# Substitutions at a minibinder's interface with thioredoxin

The target is thioredoxin from Planctomycetota: MSEENKEVKSMFFSSSHTIEHVTTADFQSRVLQSTKPVLVDFYADWCPPCRMLAPVLQEVAREIDHVEIVKVNVDQEPRLASQYRVSAIPTLILFKDGQPVERITGFLPKQELKQLLAQYE

The starting binder is: QSEEEYYAYHFGVESFEELVEEASVEEEITEEEVREVFREMIEEAERSPFAARARAEGRSPFGRPPERAEEAARAIRREVLEARRRRQ

Folding the sequences together gives this model.
């Protein structure tokens, strides 16, 4: 194995609780074809409630293993935002078996988010 | 400032002054520092195609804000402290 493979393992371990960006190019494989439910955070960096939601999502990602959490920047991925009719941010969409099953627009406190996601254990 | 109050509302507080006061509880944070964070966010939003579409349609690009000022204060304090580090 090359030194690059060892470094990739180290990055993956240290980012096991990091919420990864998803793009239009990898949305099908990372979200629609996932074997786990995937919570997608549609966001932008200039958005006040998005800034407040980010640490909530990071805490949930550390505490819950049955759902993957990823994020999509609506300015970088306008086709995804349009495809899922995201007109206000943040918008959280939970995908299960390739289908959107929950949709929340706006800020959601940690406990309410955890209760929602527990229904999909 | 109406823009400051608009952004304070979307952070979930009643006023810009309330946000600064709450953010200053654990750290000395000035009004000007909070204004700088808001200015940077507003400037980025002005360049955003997503925000421009919302404006053209007469709607807000923001979903429902949080209901607790403590969450807003924590977020703004983090942003100010990060901005201070960038200047050093």
């Amino acid at each position: 194995m090359s030194e690059e493979n060892k470094e990739v393992k180290s990055m993956f371990f240290s980012s096991s609780h990091t919420i990864e960006h998803v793009t239009t190019a990898d949305f099908q494989s990372r979200v629609l074809q996932s074997t786990k439910p995937v919570l997608v955070d549609f966001y932008a960096d200039w958005c006040p409630p998005c800034r407040m939601l980010a640490p909530v999502l990071q805490e949930v990602a550390r505490e819950i293993d049955h759902v993957e959490i990823v994020k999509v920047n609506v300015d970088q991925e306008p086709r995804l935002a349009s495809q899922y009719r995201v007109s206000a941010i943040p918008t959280l969409i939970l995908f299960k078996d390739g289908q959107p099953v929950e949709r929340i627009t706006g800020f959601l406190p940690k406990q309410e988010l955890k209760q929602l996601l527990a229904q999909y254990e | 400032q109406s823009e400051e109050e608009y952004y304070a509302y979307h952070f979930g507080v009643e006023s810009f002054e309330e946000l600064v006061e709450e953010a200053s509880v654990e750290e000395e944070i000035t009004e000007e520092e909070v204004r700088e964070v808001f200015r940077e966010m507003i400037e980025e939003a002005e360049r955003s195609p997503f925000a421009a579409r919302a404006r053209a349609e007469g709607r807000s690009p923001f979903g429902r804000p949080p209901e607790r000022a403590e969450e807003a204060a924590r977020a703004i304090r983090r942003e100010v402290l990060e901005a201070r580090r960038r200047r050093q």

Every structure and effect on binding here is a computed best guess, not a measurement.

## The surface around target W46

The first variant combines H10->M and S48->W in the binder. H10 rests on target P48, while S48 sits against target W46 and hydrogen-bonds to target W46 and D75. The pair likely disfavors complex formation strongly, so the starting design remains the baseline. The variant cannot be placed reliably on the target. Tryptophan may be too bulky for the serine's niche, but either substitution could be responsible.

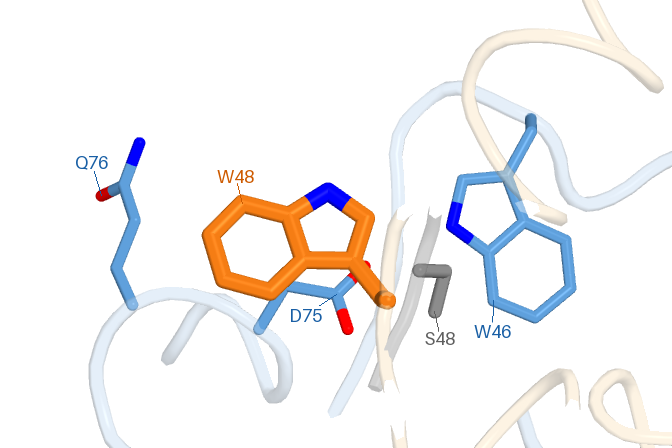
S48->W is overlaid on the earlier design's pose, with the old side chain gray, the new one orange and target W46, D75 and Q76 blue. Only one of the repeated predictions is pictured each time, with dashes for its possible hydrogen bonds; the description keeps to bonds found in a majority of the models.

Next come F11->R, S48->D and F50->L. Binder F11 covers target P48 and M52, and S48 bridges target W46 and D75. Binder F50 fills a pocket lined by target W46, V74 and V86 through I89, with a backbone hydrogen bond to target D75. This variant is predicted to perform far worse than the baseline. R11 keeps only target M52, L50 reaches only target S87, and D48 puts a negative charge beside target D75. Lost packing and charge repulsion are both plausible causes.

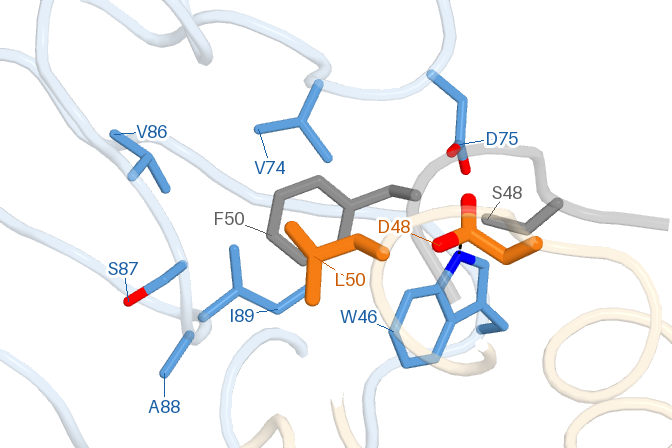
F50->L and S48->D are shown with target W46, V74, D75 and V86 through I89.

S48->R replaces the same bridging serine, alongside F62->Y, where the binder's ring lies across target W46, C47, P48 and P49. Incorporating both is expected to leave affinity about the same, and neither is kept. R48 forms a salt bridge with target D75, and Y62 preserves the ring's contacts. Binder Y7 and H10 lose target P48, however, which may offset any gain.

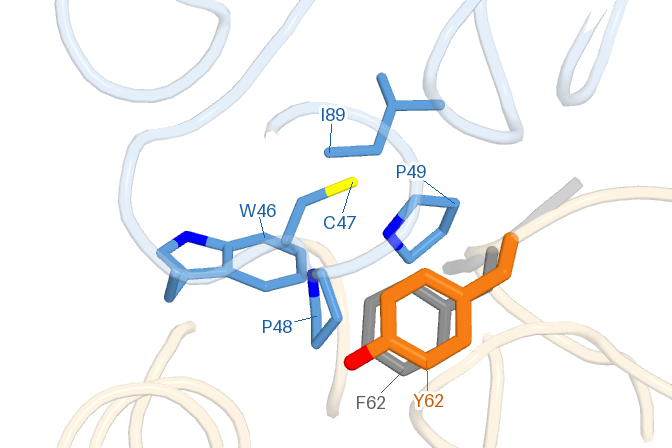
F62->Y is shown with target W46 through P49 and I89.

F50->T changes the binder's pocket residue, and R64->Y changes a loop residue whose backbone pairs with that of target F107. Together they likely make complex formation much less favorable. No dependable pose emerges, so there are no new contacts to interpret. Threonine is probably too small to replace the ring, though its effect is not isolated.

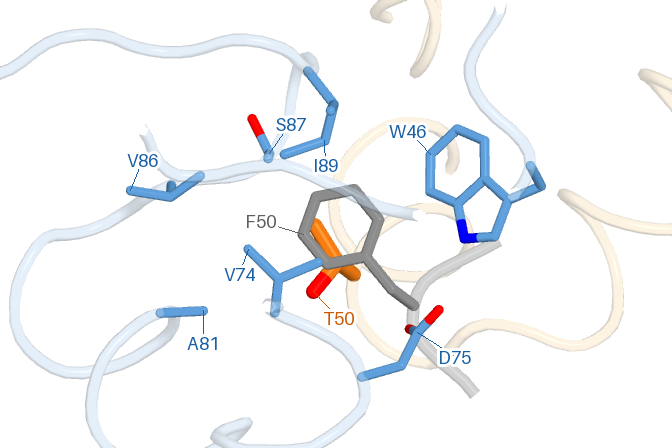
F50->T is shown among target W46, V74, V86 and I89.

The next variant carries M41->L, F50->R and R64->Q. Binder M41 touches target W46, C47 and P48, F50 occupies the pocket, and R64 bonds to target F107. Predicted performance falls below the baseline. L41 contacts target W46 and R51, and Q64 retains the backbone bond. R50 reaches target W46 and V74 and hydrogen-bonds to the backbone of target V86, while binder R59 loses target S87. Arginine may be only a partial stand-in for a flat aromatic ring.

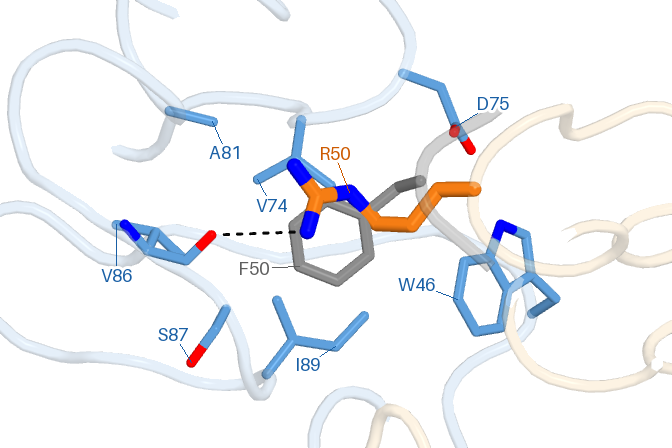
F50->R is shown with target W46, V74, V86 and S87.

Now consider E44->G with S60->T. Binder E44 leans on target W46 close to the acidic target D45, and S60 just grazes target S87 and A88. Incorporating the pair is predicted to boost affinity, and it becomes the baseline. G44 has little contact with target W46, and T60 stays as peripheral as the serine. Relief of repulsion from target D45 is the likeliest explanation, although neither substitution is tested alone.

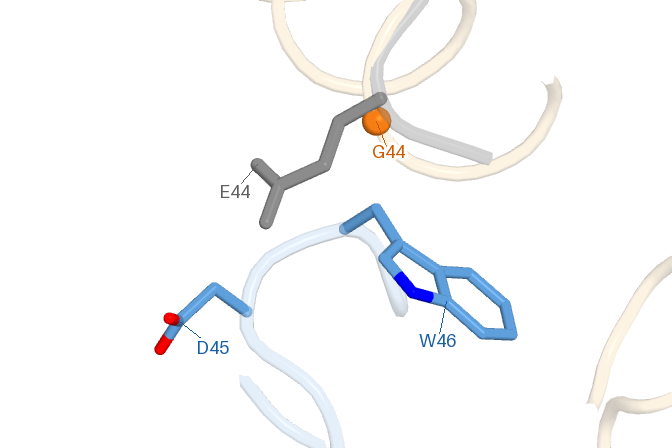
E44->G is shown beside target D45 and W46.

On that background, H10->Y and F50->Y alter the binder's contact with target P48 and its pocket residue. They likely leave complex formation essentially unaffected and are not carried forward. Y10 still rests on target P48. Y50 packs against target W46, V74 and I89 and hydrogen-bonds to the backbone of target V86 and A88. The pocket seems to accept a hydroxyl when the six-membered ring remains and polar partners are within reach.

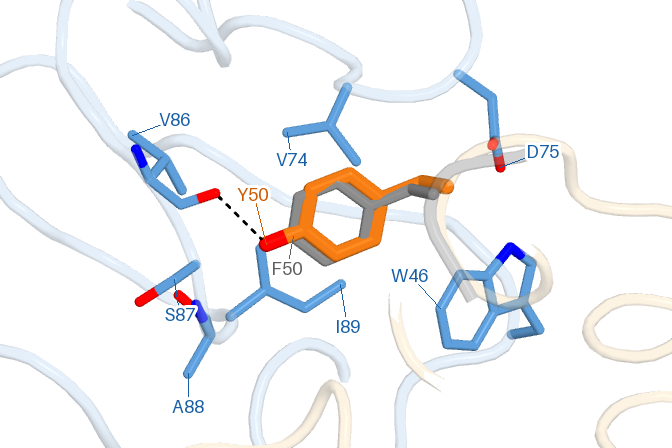
F50->Y is shown with target W46, V74, V86, A88 and I89.

## The binder loop and the face around target M52

S48->N, P66->F and E71->W come together. Binder S48 now touches target W46 and hydrogen-bonds to target D75, P66 contacts target M52 and F107, and E71 lies on target F107. The variant performs worse than the baseline in the prediction. N48 keeps the serine's contacts, F66 adds target P49, and W71 adds target P109. Yet binder Y7, H10 and F11 all leave target P48, suggesting that the added bulk displaces the first helix.

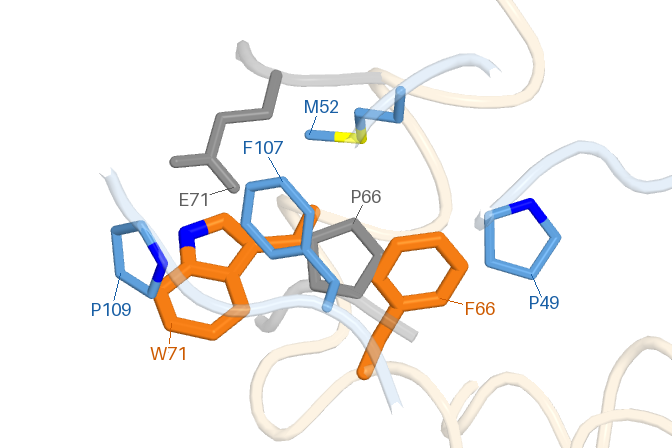
P66->F and E71->W are shown with target P49, M52, F107 and P109.

P61->T and F62->W change neighbors in the binder loop. P61 touches target W46 and pairs its backbone with target I89, while F62 spans target W46 through P49. Incorporating them is expected to reduce affinity sharply. Both new residues keep those contacts, but binder R64 loses its backbone bond to target F107. The local contacts do not explain so large a drop; losing proline's rigidity or enlarging the ring may distort the loop.

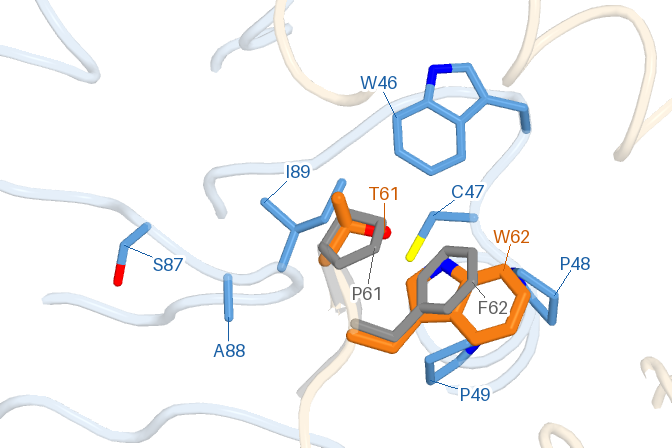
F62->W and P61->T are shown with target W46 through P49 and S87 through I89.

Next are H10->Q, A72->G and E79->F. Binder H10 sits on target P48, A72 skims target M52, and E79 forms a salt bridge with target R51. The combination likely favors complex formation, and all three join the baseline. Q10 and G72 have much the same contacts as before, while F79 lies against target R51. An aromatic face can pair well with arginine, which may compensate for the salt bridge, but the gain cannot be assigned to one substitution.

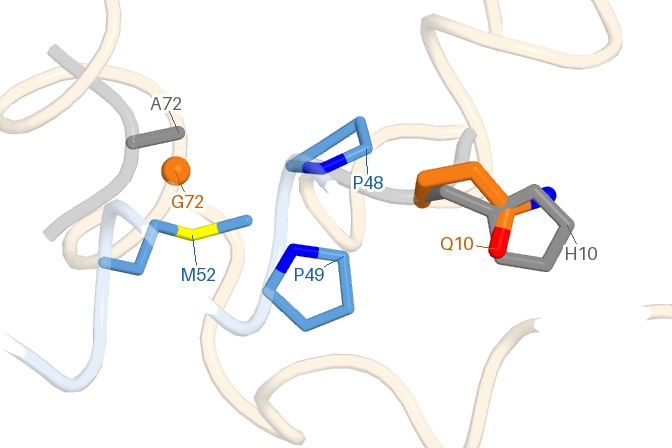
H10->Q and A72->G are shown with target P48, P49 and M52.

## The pocket beside target V74 and its rim

F50->I, R59->T and R64->T alter the binder's pocket residue and two loop arginines. R59 hydrogen-bonds to the backbone of target S87, and R64 now bonds to the backbone at target T105 as well as F107. Modelled performance is far below the baseline. I50 touches only target V74 and V86, neither threonine holds a steady contact, and the binder's first helix loses packing. These short, branched side chains probably lack the necessary reach.

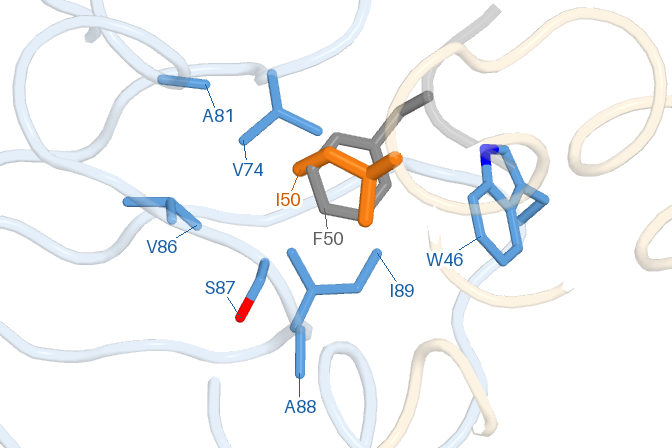
F50->I is shown among target W46, V74, V86 and I89.

S48->R returns with F50->H, replacing the binder's serine at target D75 and its phenylalanine in the pocket. Incorporating these is predicted to cut affinity greatly. R48 touches target W46 and D75 without a salt bridge. H50 keeps target V74, S87 and I89 but loses target W46, V86 and A88. Since R48 is tolerated in an earlier background, the smaller, more polar histidine is the stronger suspect.

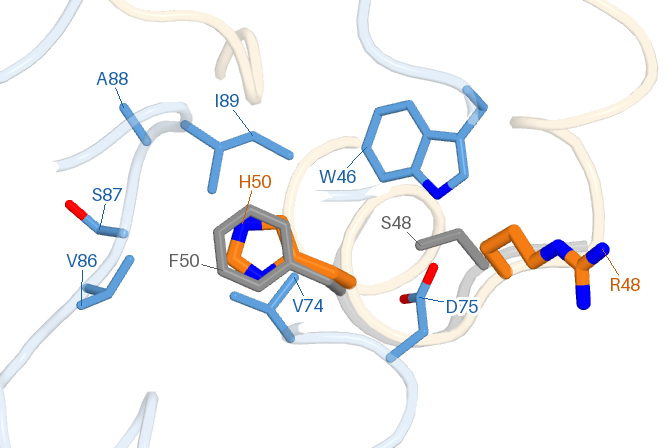
F50->H and S48->R are shown with target W46, V74, D75, S87 and I89.

R53->M changes a binder residue that only brushes target S82, and F62->Y revisits the ring over target W46 through P49. The pair likely makes little difference to complex formation, so the baseline stands. M53 has no lasting target contact, and Y62 again preserves the packing. Tyrosine appears acceptable here, with no evident advantage.

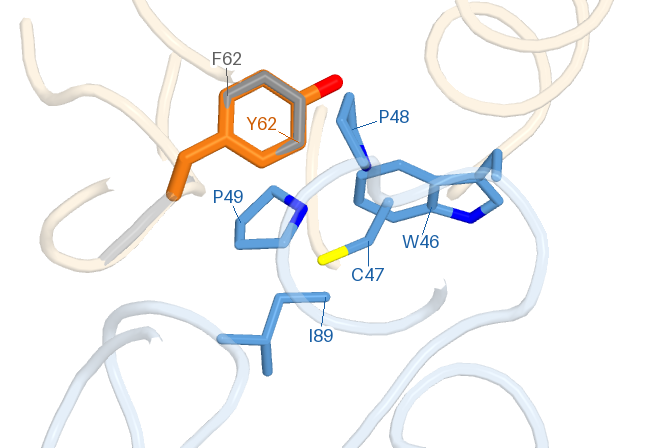
F62->Y is shown beside target W46, C47, P48 and P49.

## The binder's last helix and the region around target F107

A51->P and R78->G replace binder residues resting on target W46 and P55, respectively. This variant is computed to perform worse than the baseline. G78 loses contact, and although P51 still touches target W46, binder P49 and F50 both let go of target D75. Proline may distort the helix that presents the pocket residue, while glycine removes packing and may loosen the last helix.

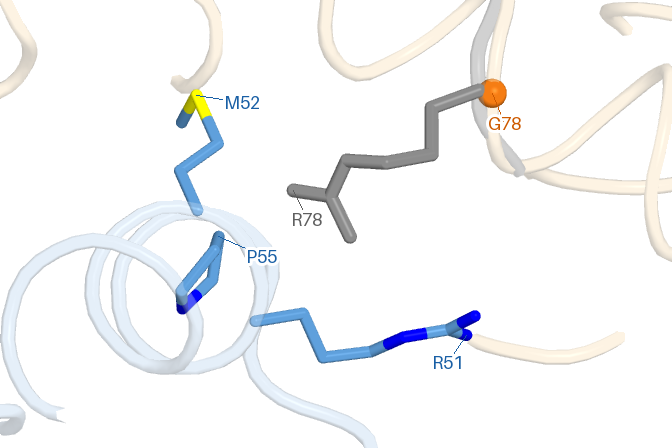
R78->G is shown with target R51, M52 and P55.

R64->H and P66->Y change the binder loop where R64 bonds to target T105 and F107, and P66 nestles against target M52 and F107. Incorporating both is expected to lower affinity substantially. H64 contacts target T105 and G106 but loses the backbone bond to target F107. Y66 hardly reaches target P49 and M52, and binder Y7 and Q10 leave target P48. As in the F66 variant, a large ring may fit this loop less well than proline.

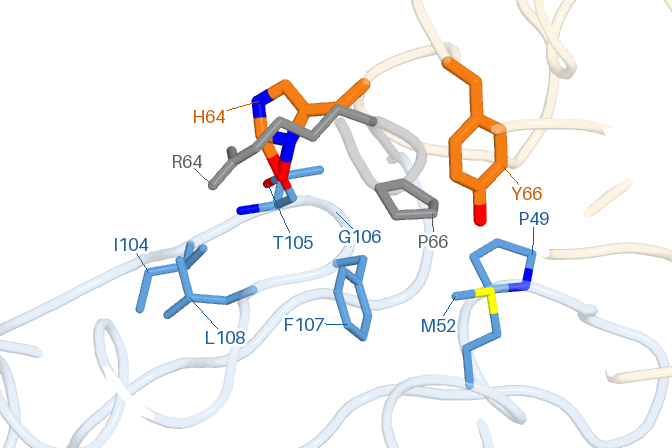
R64->H and P66->Y are shown with target P49, M52 and I104 through L108.

A51->M, E71->L and F79->A alter binder contacts with target W46, F107 and R51, respectively. Together they likely disfavor complex formation and are not kept. M51 and L71 retain their partners, whereas A79 scarcely reaches target R51. Losing the aromatic contact is a plausible cause, though the other substitutions may contribute.

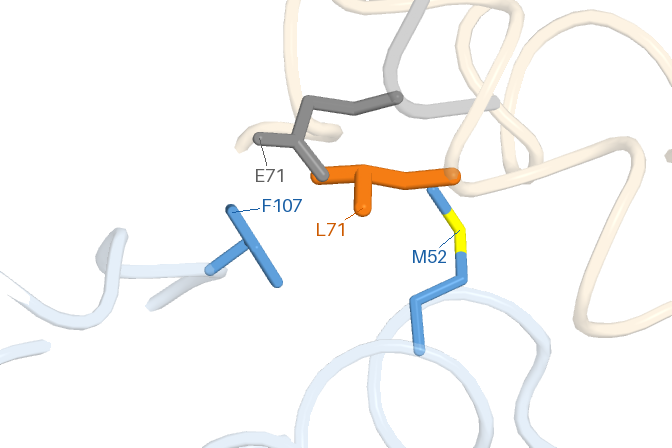
E71->L is shown with target M52 and F107.

## The interface as a whole

The best design carries H10->Q, E44->G, S60->T, A72->G and E79->F, and is predicted to bind far better than the start, with a confidently modelled interface.

Its sequence is: QSEEEYYAYQFGVESFEELVEEASVEEEITEEEVREVFREMIEGAERSPFAARARAEGRTPFGRPPERAEEGARAIRRFVLEARRRRQ

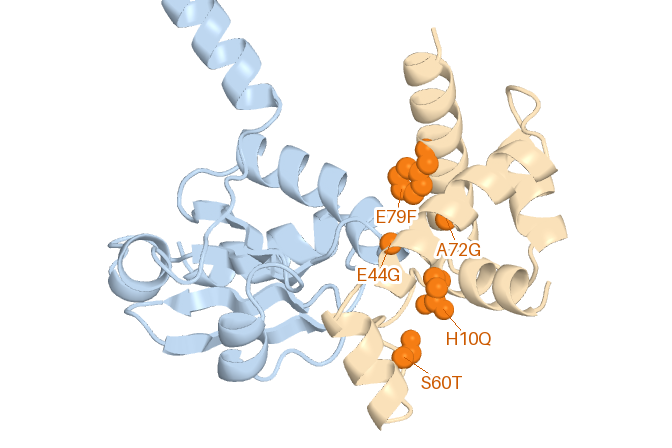
The final complex shows the target in pale blue and the binder in pale orange, with side chains that differ from the start as orange spheres.

The predictions favor a binder that surrounds target W46 and fills the adjacent pocket with phenylalanine or tyrosine at binder position 50. Either ring also suits binder position 62, over target W46 through P49. They favor a loop that keeps P61 and P66, with backbone bonds from binder P61 and G63 to target I89 and from binder R64 to target F107, plus binder R59 against target S87.

Around that core, the favored design has a small polar S48 facing target D75, a compact A51 and no acid at position 44. Binder Y7, Q10 and F11 cover target P48, while binder R78 and F79 lie against target P55 and R51.

Because the substitutions come in groups, the cautions are inferences. The predictions argue against aliphatic, small polar or charged residues at binder position 50, acids near target D45 or D75, tryptophan at binder position 48 or 62, and bulk that adds local contacts while lifting the first helix off target P48.